User: The target is a DUF4286 domain-containing protein from Xanthomonadales.

Target sequence: MEAIYEVSLEIDLALRDEYRPWLEEHVRQMLALPGFLGAEIHELSEPPPPPGRWRYCVPYRLRDRAALDAYLSEHAARMRADGVARFGDRFSASRRILQLVARY

Starting antibody, each chain numbered sequentially: VH: QVQLQQPGTELVNPGASLKMSCKTSGYKFTNFRTHWVKQTPGQGLEWIGAIYPADGSTSYSQKFKGKATLTTDTSSSTAYMQLSSLTSEDSAVYYCARGTGDSLDYWGQGTSVTVSS VL: QIVLTQSPSSLAVSVGEKVTLSCKSSQSLYDKDDIEELLAWYQQKSGRSPKLLLHWAKTRASGVPDRFTGSGSGTDFTLTISSVKAEDLAVYYCQQSLNKPYTFGGGTKLEIK

Advisor: The structures and effects described here are a model's predictions, unverified by measurement.

User: The first candidate replaces light Ile35, which packs against target Arg95 and Ile97, with Val. Is the predicted hold weaker than that of the starting design, our reference?

Advisor: Yes, it is weaker, and the model cannot place the antibody reliably. Valine may be too short to fill this patch.

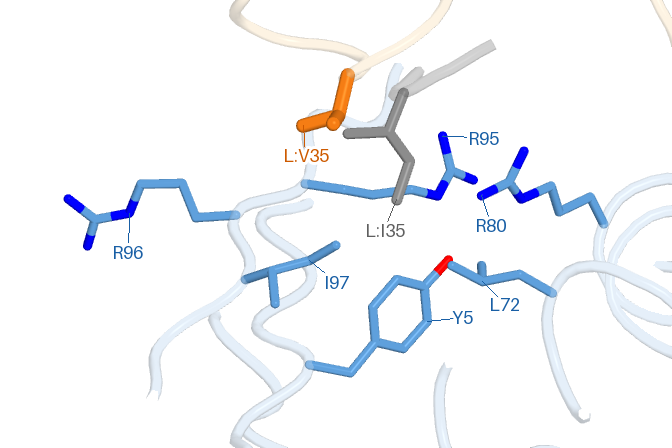
Light Ile35 to Val near target Arg95 and Ile97, with the old side chain gray, the new one orange and target residues blue. The close-ups each come from a single predicted structure, whose polar contacts are dashed; some don't hold up in repeat predictions, and the text doesn't count them.

User: Light Asp33 lies against target Ser94 and shares a backbone hydrogen bond with Arg95. Does Asp33 to Leu enhance predicted affinity?

Advisor: No, it diminishes it, leaving the binding position uncertain. A bulky hydrophobic group may suit this polar strand poorly.

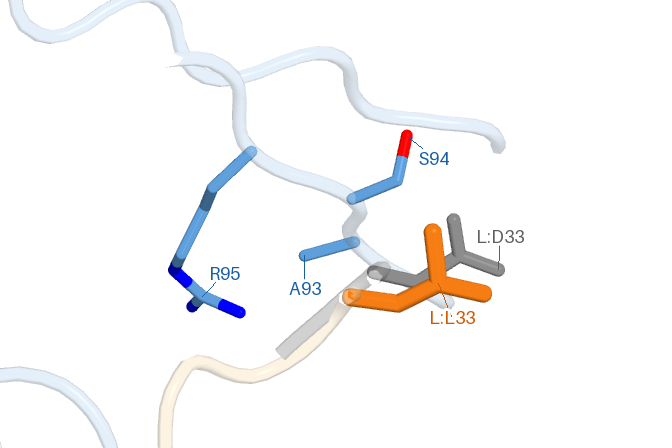
Light Asp33 to Leu near target Ser94 and Arg95.

User: Next come heavy Tyr52 to Lys and Gly101 to Asp, both originally beside target Asp89, plus light Asp33 to Leu and Asp34 to Gly. Asp34 bonds to target Arg80 and forms a salt bridge with Arg95. Is the prediction tighter or looser?

Advisor: Looser, with no dependable arrangement. Leu33 is already unfavorable alone, and the other effects cannot be separated.

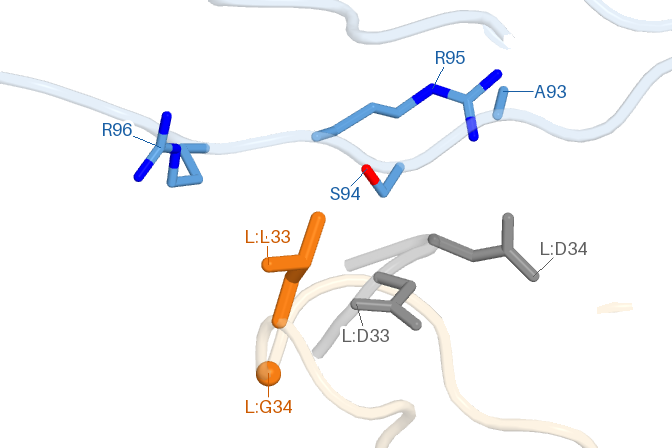
Light Asp33 to Leu and Asp34 to Gly, overlaid on the earlier pose near target Ser94 and Arg95.

User: Consider heavy Phe32 to Leu and Gly101 to His, with light Ile35 to Asp and Trp56 to Gly. Phe32 touches target Gly88, and Trp56 covers Ala77 and Arg80. Is the modelled hold reduced?

Advisor: Yes, and no clear complex emerges. Lost hydrophobic packing is a plausible cause, though no single replacement can be blamed.

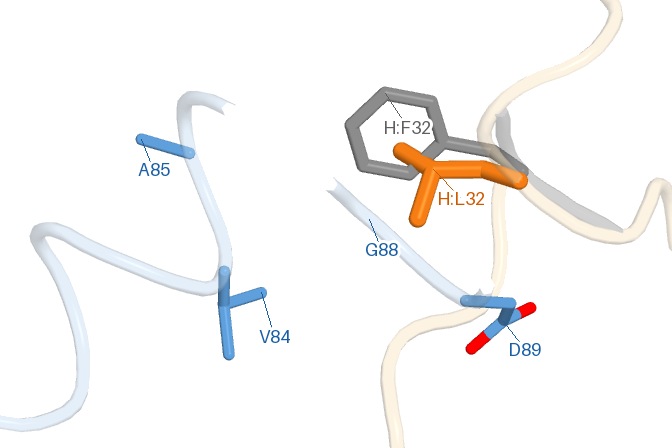
Heavy Phe32 to Leu, overlaid on the earlier pose near target Val84 and Gly88.

User: Back at light Asp33, beside target Ser94 and Arg95, does Gly enhance expected affinity?

Advisor: Yes, greatly, and this becomes the reference. Gly33 only grazes the target. Light Ile35 takes over the backbone bond to Arg95, while Asp34 trades its salt bridge for a bond to that residue's backbone and packs on Ser94. Glycine's flexibility probably lets the loop settle differently along the strand.

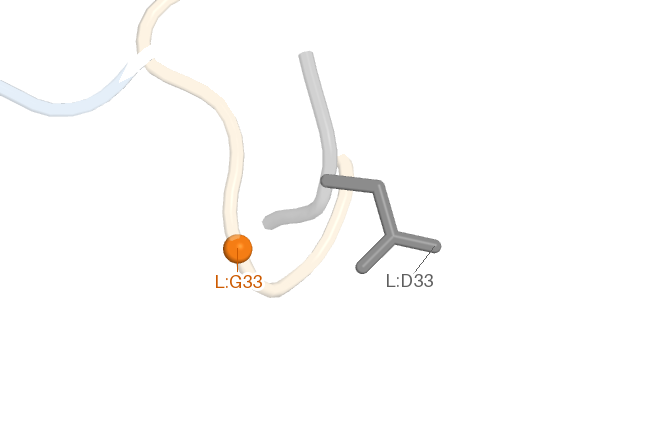
Light Asp33 to Gly, with the old binder overlaid on the new pose.

User: Light Trp56 now rests on target Arg80. Is Trp56 to Asp predicted to be tighter or looser?

Advisor: Neither, so the reference stays. Asp56 hardly reaches Arg80, while heavy Tyr52 gains a bond to the backbone of target Arg90. The large ring seems dispensable here.

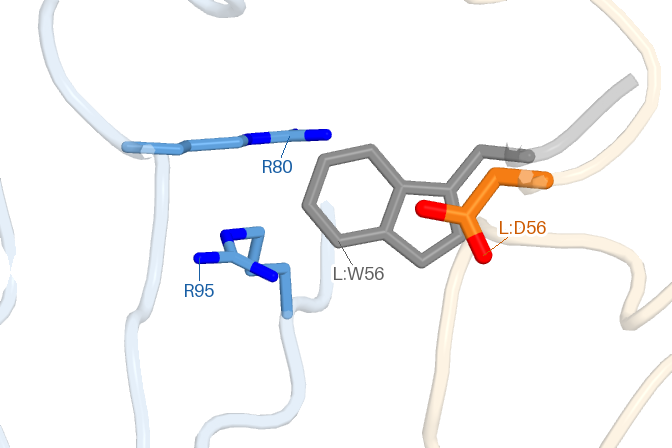
Light Trp56 to Asp near target Arg80 and Arg95.

User: Take heavy Arg33 to Lys, Tyr52 to Phe and Thr100 to Ser, with light Ile35 to Leu. On the target, Arg33 pairs with Asp89, Tyr52 brushes that area, Thr100 touches Val84, and Ile35 contacts Leu72 and Arg95 through Ile97. Does the predicted hold weaken?

Advisor: Yes. Phe52 packs on Asp89 and Arg90, but Lys33 loses the salt bridge, Ser100 draws away from Val84, and Leu35 gives up Leu72, Arg96 and its backbone bond. Any of these losses could contribute.

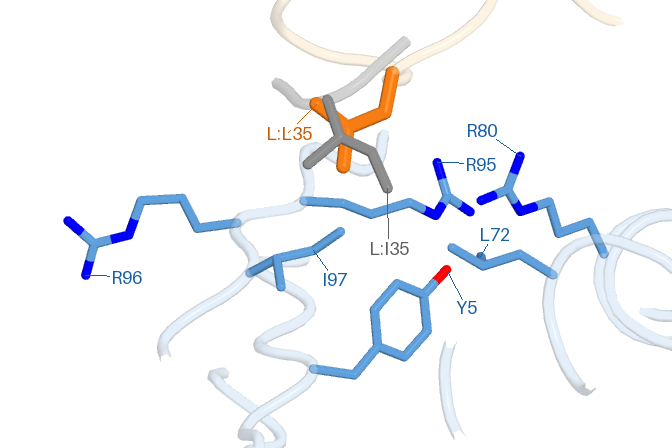
Light Ile35 to Leu near target Leu72, Arg95 and Ile97.

User: Light Gly33 skims target Ser94 through Arg96. Does Gly33 to Asn enhance computed affinity?

Advisor: No, it falls sharply, and the placement becomes unreliable. A side chain may disturb the loop shape that glycine allows, though the contacts do not show how.

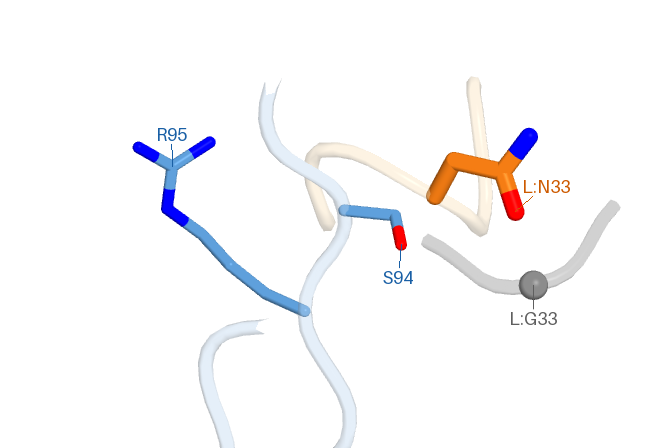
Light Gly33 to Asn near target Ser94 and Arg95.

User: What about light Ile35 to Thr, at the patch around target Leu72 and Ile97: tighter or looser in the model?

Advisor: Far looser, without a convincing binding position. Threonine is shorter and polar, probably a poor match for these hydrophobic neighbors.

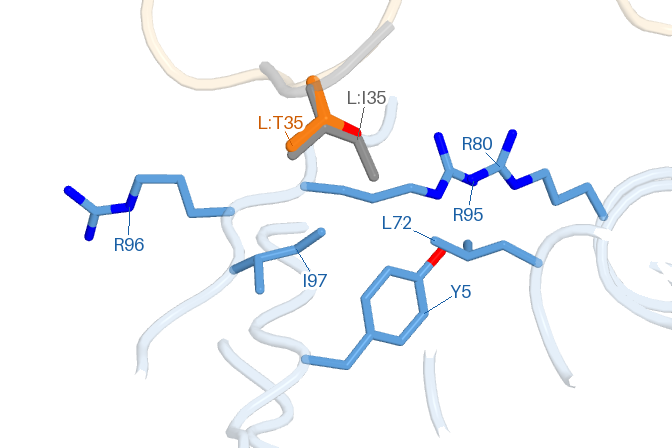
Light Ile35 to Thr near target Leu72, Arg95 and Ile97.

User: Heavy Asp105 makes no lasting contact with the target. Does Asp105 to Ala reduce the predicted hold?

Advisor: No, the hold becomes firmer, making this the reference. Ala105 also stays clear of the target, so contacts do not explain the gain.

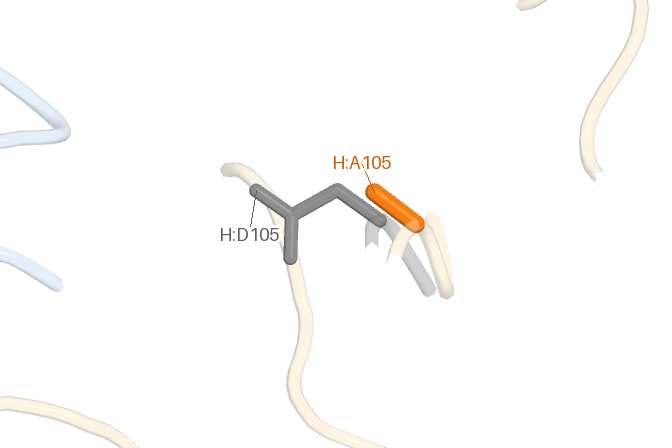
Heavy Asp105 to Ala, with no target residue close enough to draw.

User: In this reference, heavy Tyr52 hydrogen-bonds to target Asp12 and packs on Asp89 and Arg90. Does Tyr52 to Leu enhance expected affinity?

Advisor: Yes, and it is carried forward. Leu52 touches Asp89 and Arg90 only lightly, but heavy Asn31 gains a hydrogen bond to Arg90, Ala54 packs against it, and Lys28 no longer brings a like charge close to it. Removing the ring may let Arg90 settle more comfortably.

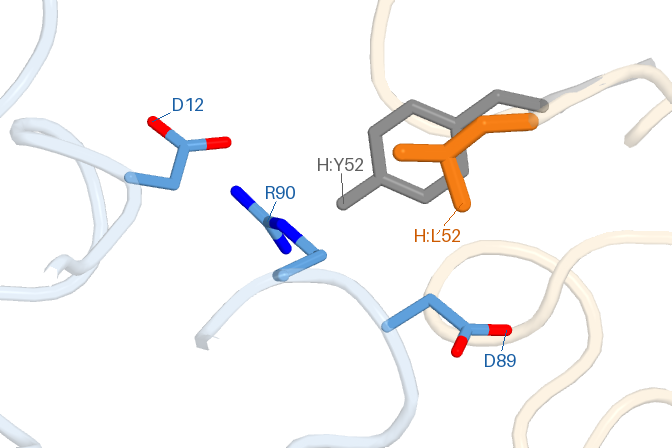
Heavy Tyr52 to Leu near target Asp12, Asp89 and Arg90.

User: Heavy Gly101 sits at the fringe of target Val84 and Asp89. Is Gly101 to Glu modelled as tighter or looser?

Advisor: Neither, and the reference is unchanged. Glu101 packs on Val84 but finds no salt bridge, which may be why it adds little.

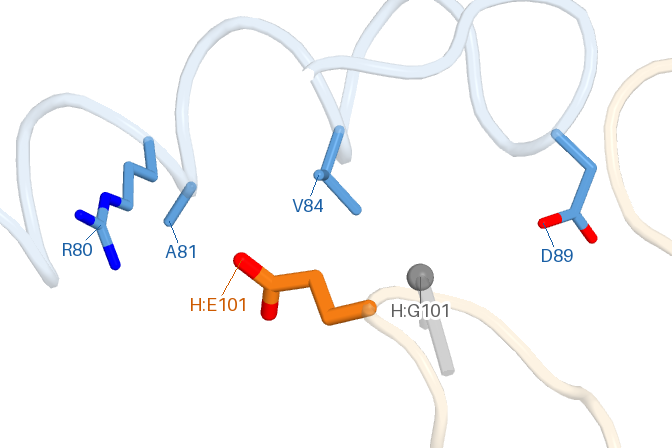
Heavy Gly101 to Glu near target Arg80, Val84 and Asp89.

User: Heavy Ala54 packs against target Arg90. Does Ala54 to Pro reduce the expected hold?

Advisor: Yes. Pro54 keeps only a glancing contact, perhaps because its rigid ring alters the loop.

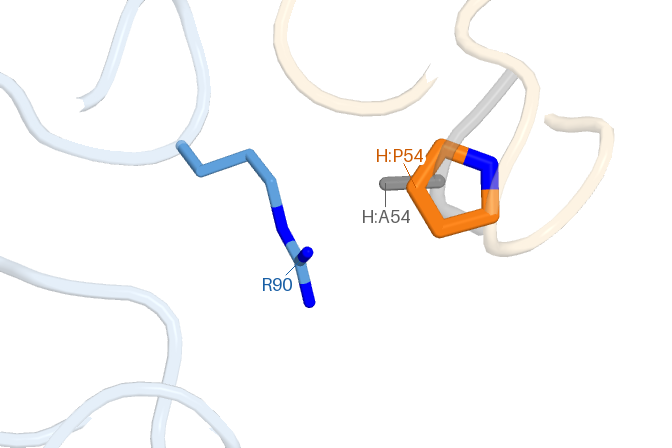
Heavy Ala54 to Pro near target Arg90.

User: Now combine heavy Asn31 to Ile, Phe32 to Val and Arg33 to Leu with light Gly33 to Asn. Those heavy residues line the target from Val84 to Arg90, bonding to Arg86, Asp89 and Arg90. Is predicted affinity enhanced?

Advisor: No, it is greatly diminished, with no trustworthy pose. Hydrophobic side chains cannot reproduce the polar side-chain bonds, but light Asn33 is very unfavorable alone and could account for the drop.

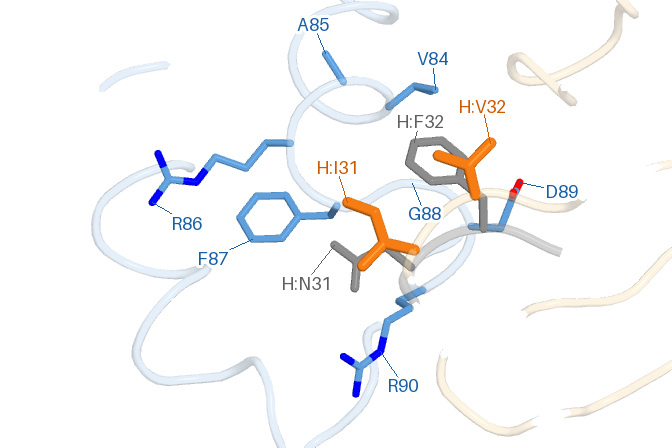
Heavy Asn31 to Ile and Phe32 to Val near target Val84 through Arg90.

User: Heavy Leu52 lightly touches target Asp89 and Arg90. Is Leu52 to Ile computed to be tighter or looser?

Advisor: Looser. Ile52 has no consistent target contact. The two are the same size, so branching nearer the backbone probably fits less well.

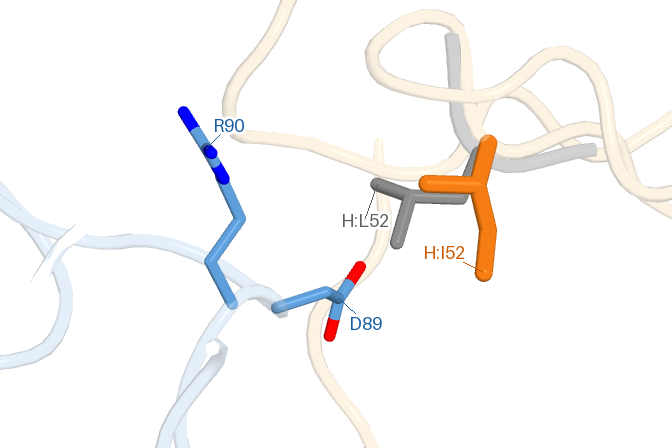
Heavy Leu52 to Ile near target Asp89 and Arg90.

User: Light Ile35 still contacts target Leu72 and Arg95 through Ile97. Does Ile35 to Val reduce the predicted hold in this reference?

Advisor: Yes. Val35 keeps Arg95 and Ile97 but loses Leu72 and Arg96, and the backbone bond to Arg95 shifts to light Gly33. Again, side-chain length seems to matter.

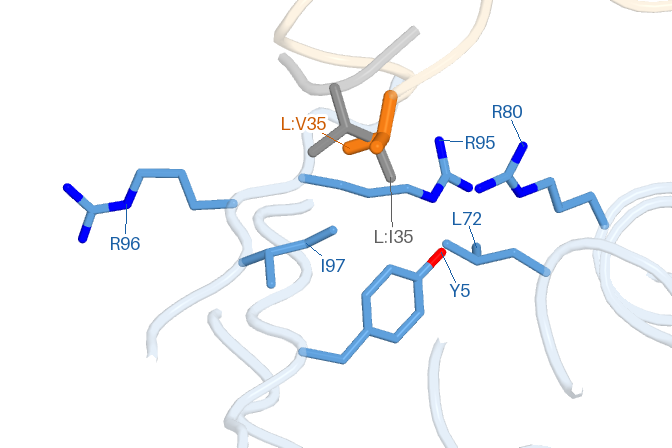
Light Ile35 to Val near target Leu72, Arg95 and Ile97.

User: Another candidate has heavy Thr30 to Ile and Arg33 to Lys, with light Gly33 to Asp and Ile35 to Leu. Thr30 grazes target Arg90, Arg33 pairs with Asp89, and the light residues follow the Arg95 strand. Is modelled affinity enhanced?

Advisor: Yes, and it becomes the reference. Ile30 still only grazes Arg90, and Lys33 keeps a backbone bond to Asp89 without the salt bridge. The light loop regains its starting contacts: Asp33 bonds to the Arg95 backbone, Asp34 engages Arg80 and Arg95, and Leu35 packs on Arg95 and Ile97. No replacement earns individual credit. Lys33 and Leu35 also appear in a weaker candidate, so context probably matters.

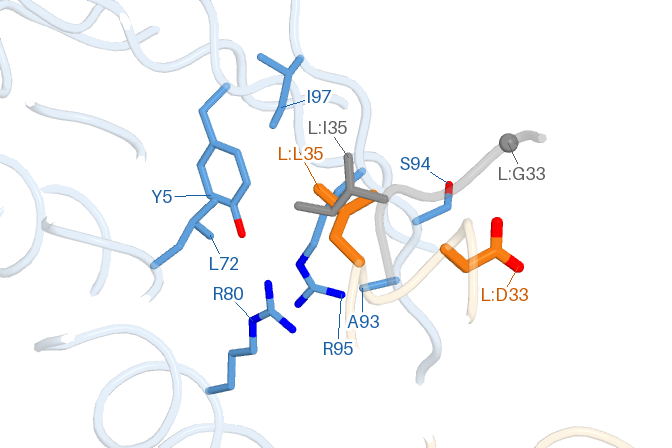
Light Ile35 to Leu and Gly33 to Asp near target Ser94, Arg95 and Ile97.

User: Take heavy Ile30 to Gln, Asn31 to Asp and Thr100 to His, with light Asp34 to Tyr. On the target, Ile30 skims Arg90, Asn31 contacts Arg86, Phe87, Asp89 and Arg90, Thr100 touches Val84, and Asp34 engages Arg80 and Arg95. Is the prediction tighter or looser?

Advisor: Far looser. Asp31 gains a salt bridge with Arg90 and His100 reaches Ala81, while Gln30 remains marginal. However, Asp31 loses Arg86 and Phe87, and Tyr34 loses the Arg95 salt bridge. Those losses may outweigh the gains.

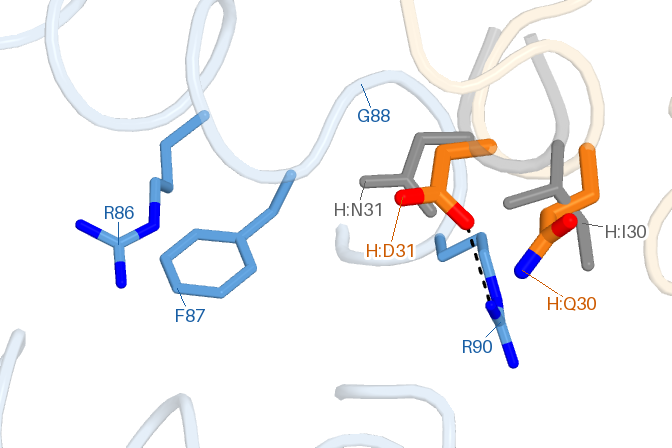
Heavy Asn31 to Asp and Ile30 to Gln near target Arg86, Phe87 and Arg90.

User: Which design is best overall, and what does this target want?

Advisor: The best is the last reference, predicted to bind far better than the start. It carries heavy Thr30 to Ile, Arg33 to Lys, Tyr52 to Leu and Asp105 to Ala, plus light Ile35 to Leu, with light position 33 back at Asp.

Final sequence: VH: QVQLQQPGTELVNPGASLKMSCKTSGYKFINFKTHWVKQTPGQGLEWIGAILPADGSTSYSQKFKGKATLTTDTSSSTAYMQLSSLTSEDSAVYYCARGTGDSLAYWGQGTSVTVSS VL: QIVLTQSPSSLAVSVGEKVTLSCKSSQSLYDKDDLEELLAWYQQKSGRSPKLLLHWAKTRASGVPDRFTGSGSGTDFTLTISSVKAEDLAVYYCQQSLNKPYTFGGGTKLEIK

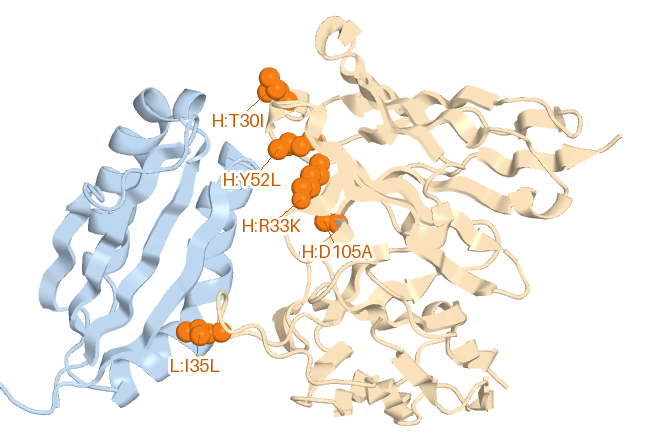
The final complex, with the target pale blue, the binder pale orange and side chains that differ from the start as orange spheres.

Around target Val84 through Arg90, the predictions favor a heavy chain with hydrogen-bonding Asn31, aromatic Phe32, a basic residue at 33 and Thr100 for packing, though these are tested only in combinations. Single replacements support Leu52 and small Ala54 beside Arg90, and Ala105 away from the interface.

Along target Ser94 through Ile97, they favor backbone pairing with the light chain: Gly or, depending on context, Asp at 33, acidic Asp34 near Arg80 and Arg95, and hydrophobic Ile or Leu at 35. They argue against shorter or polar residues at light 35, Leu or Asn at light 33, Ile at heavy 52 and Pro at heavy 54.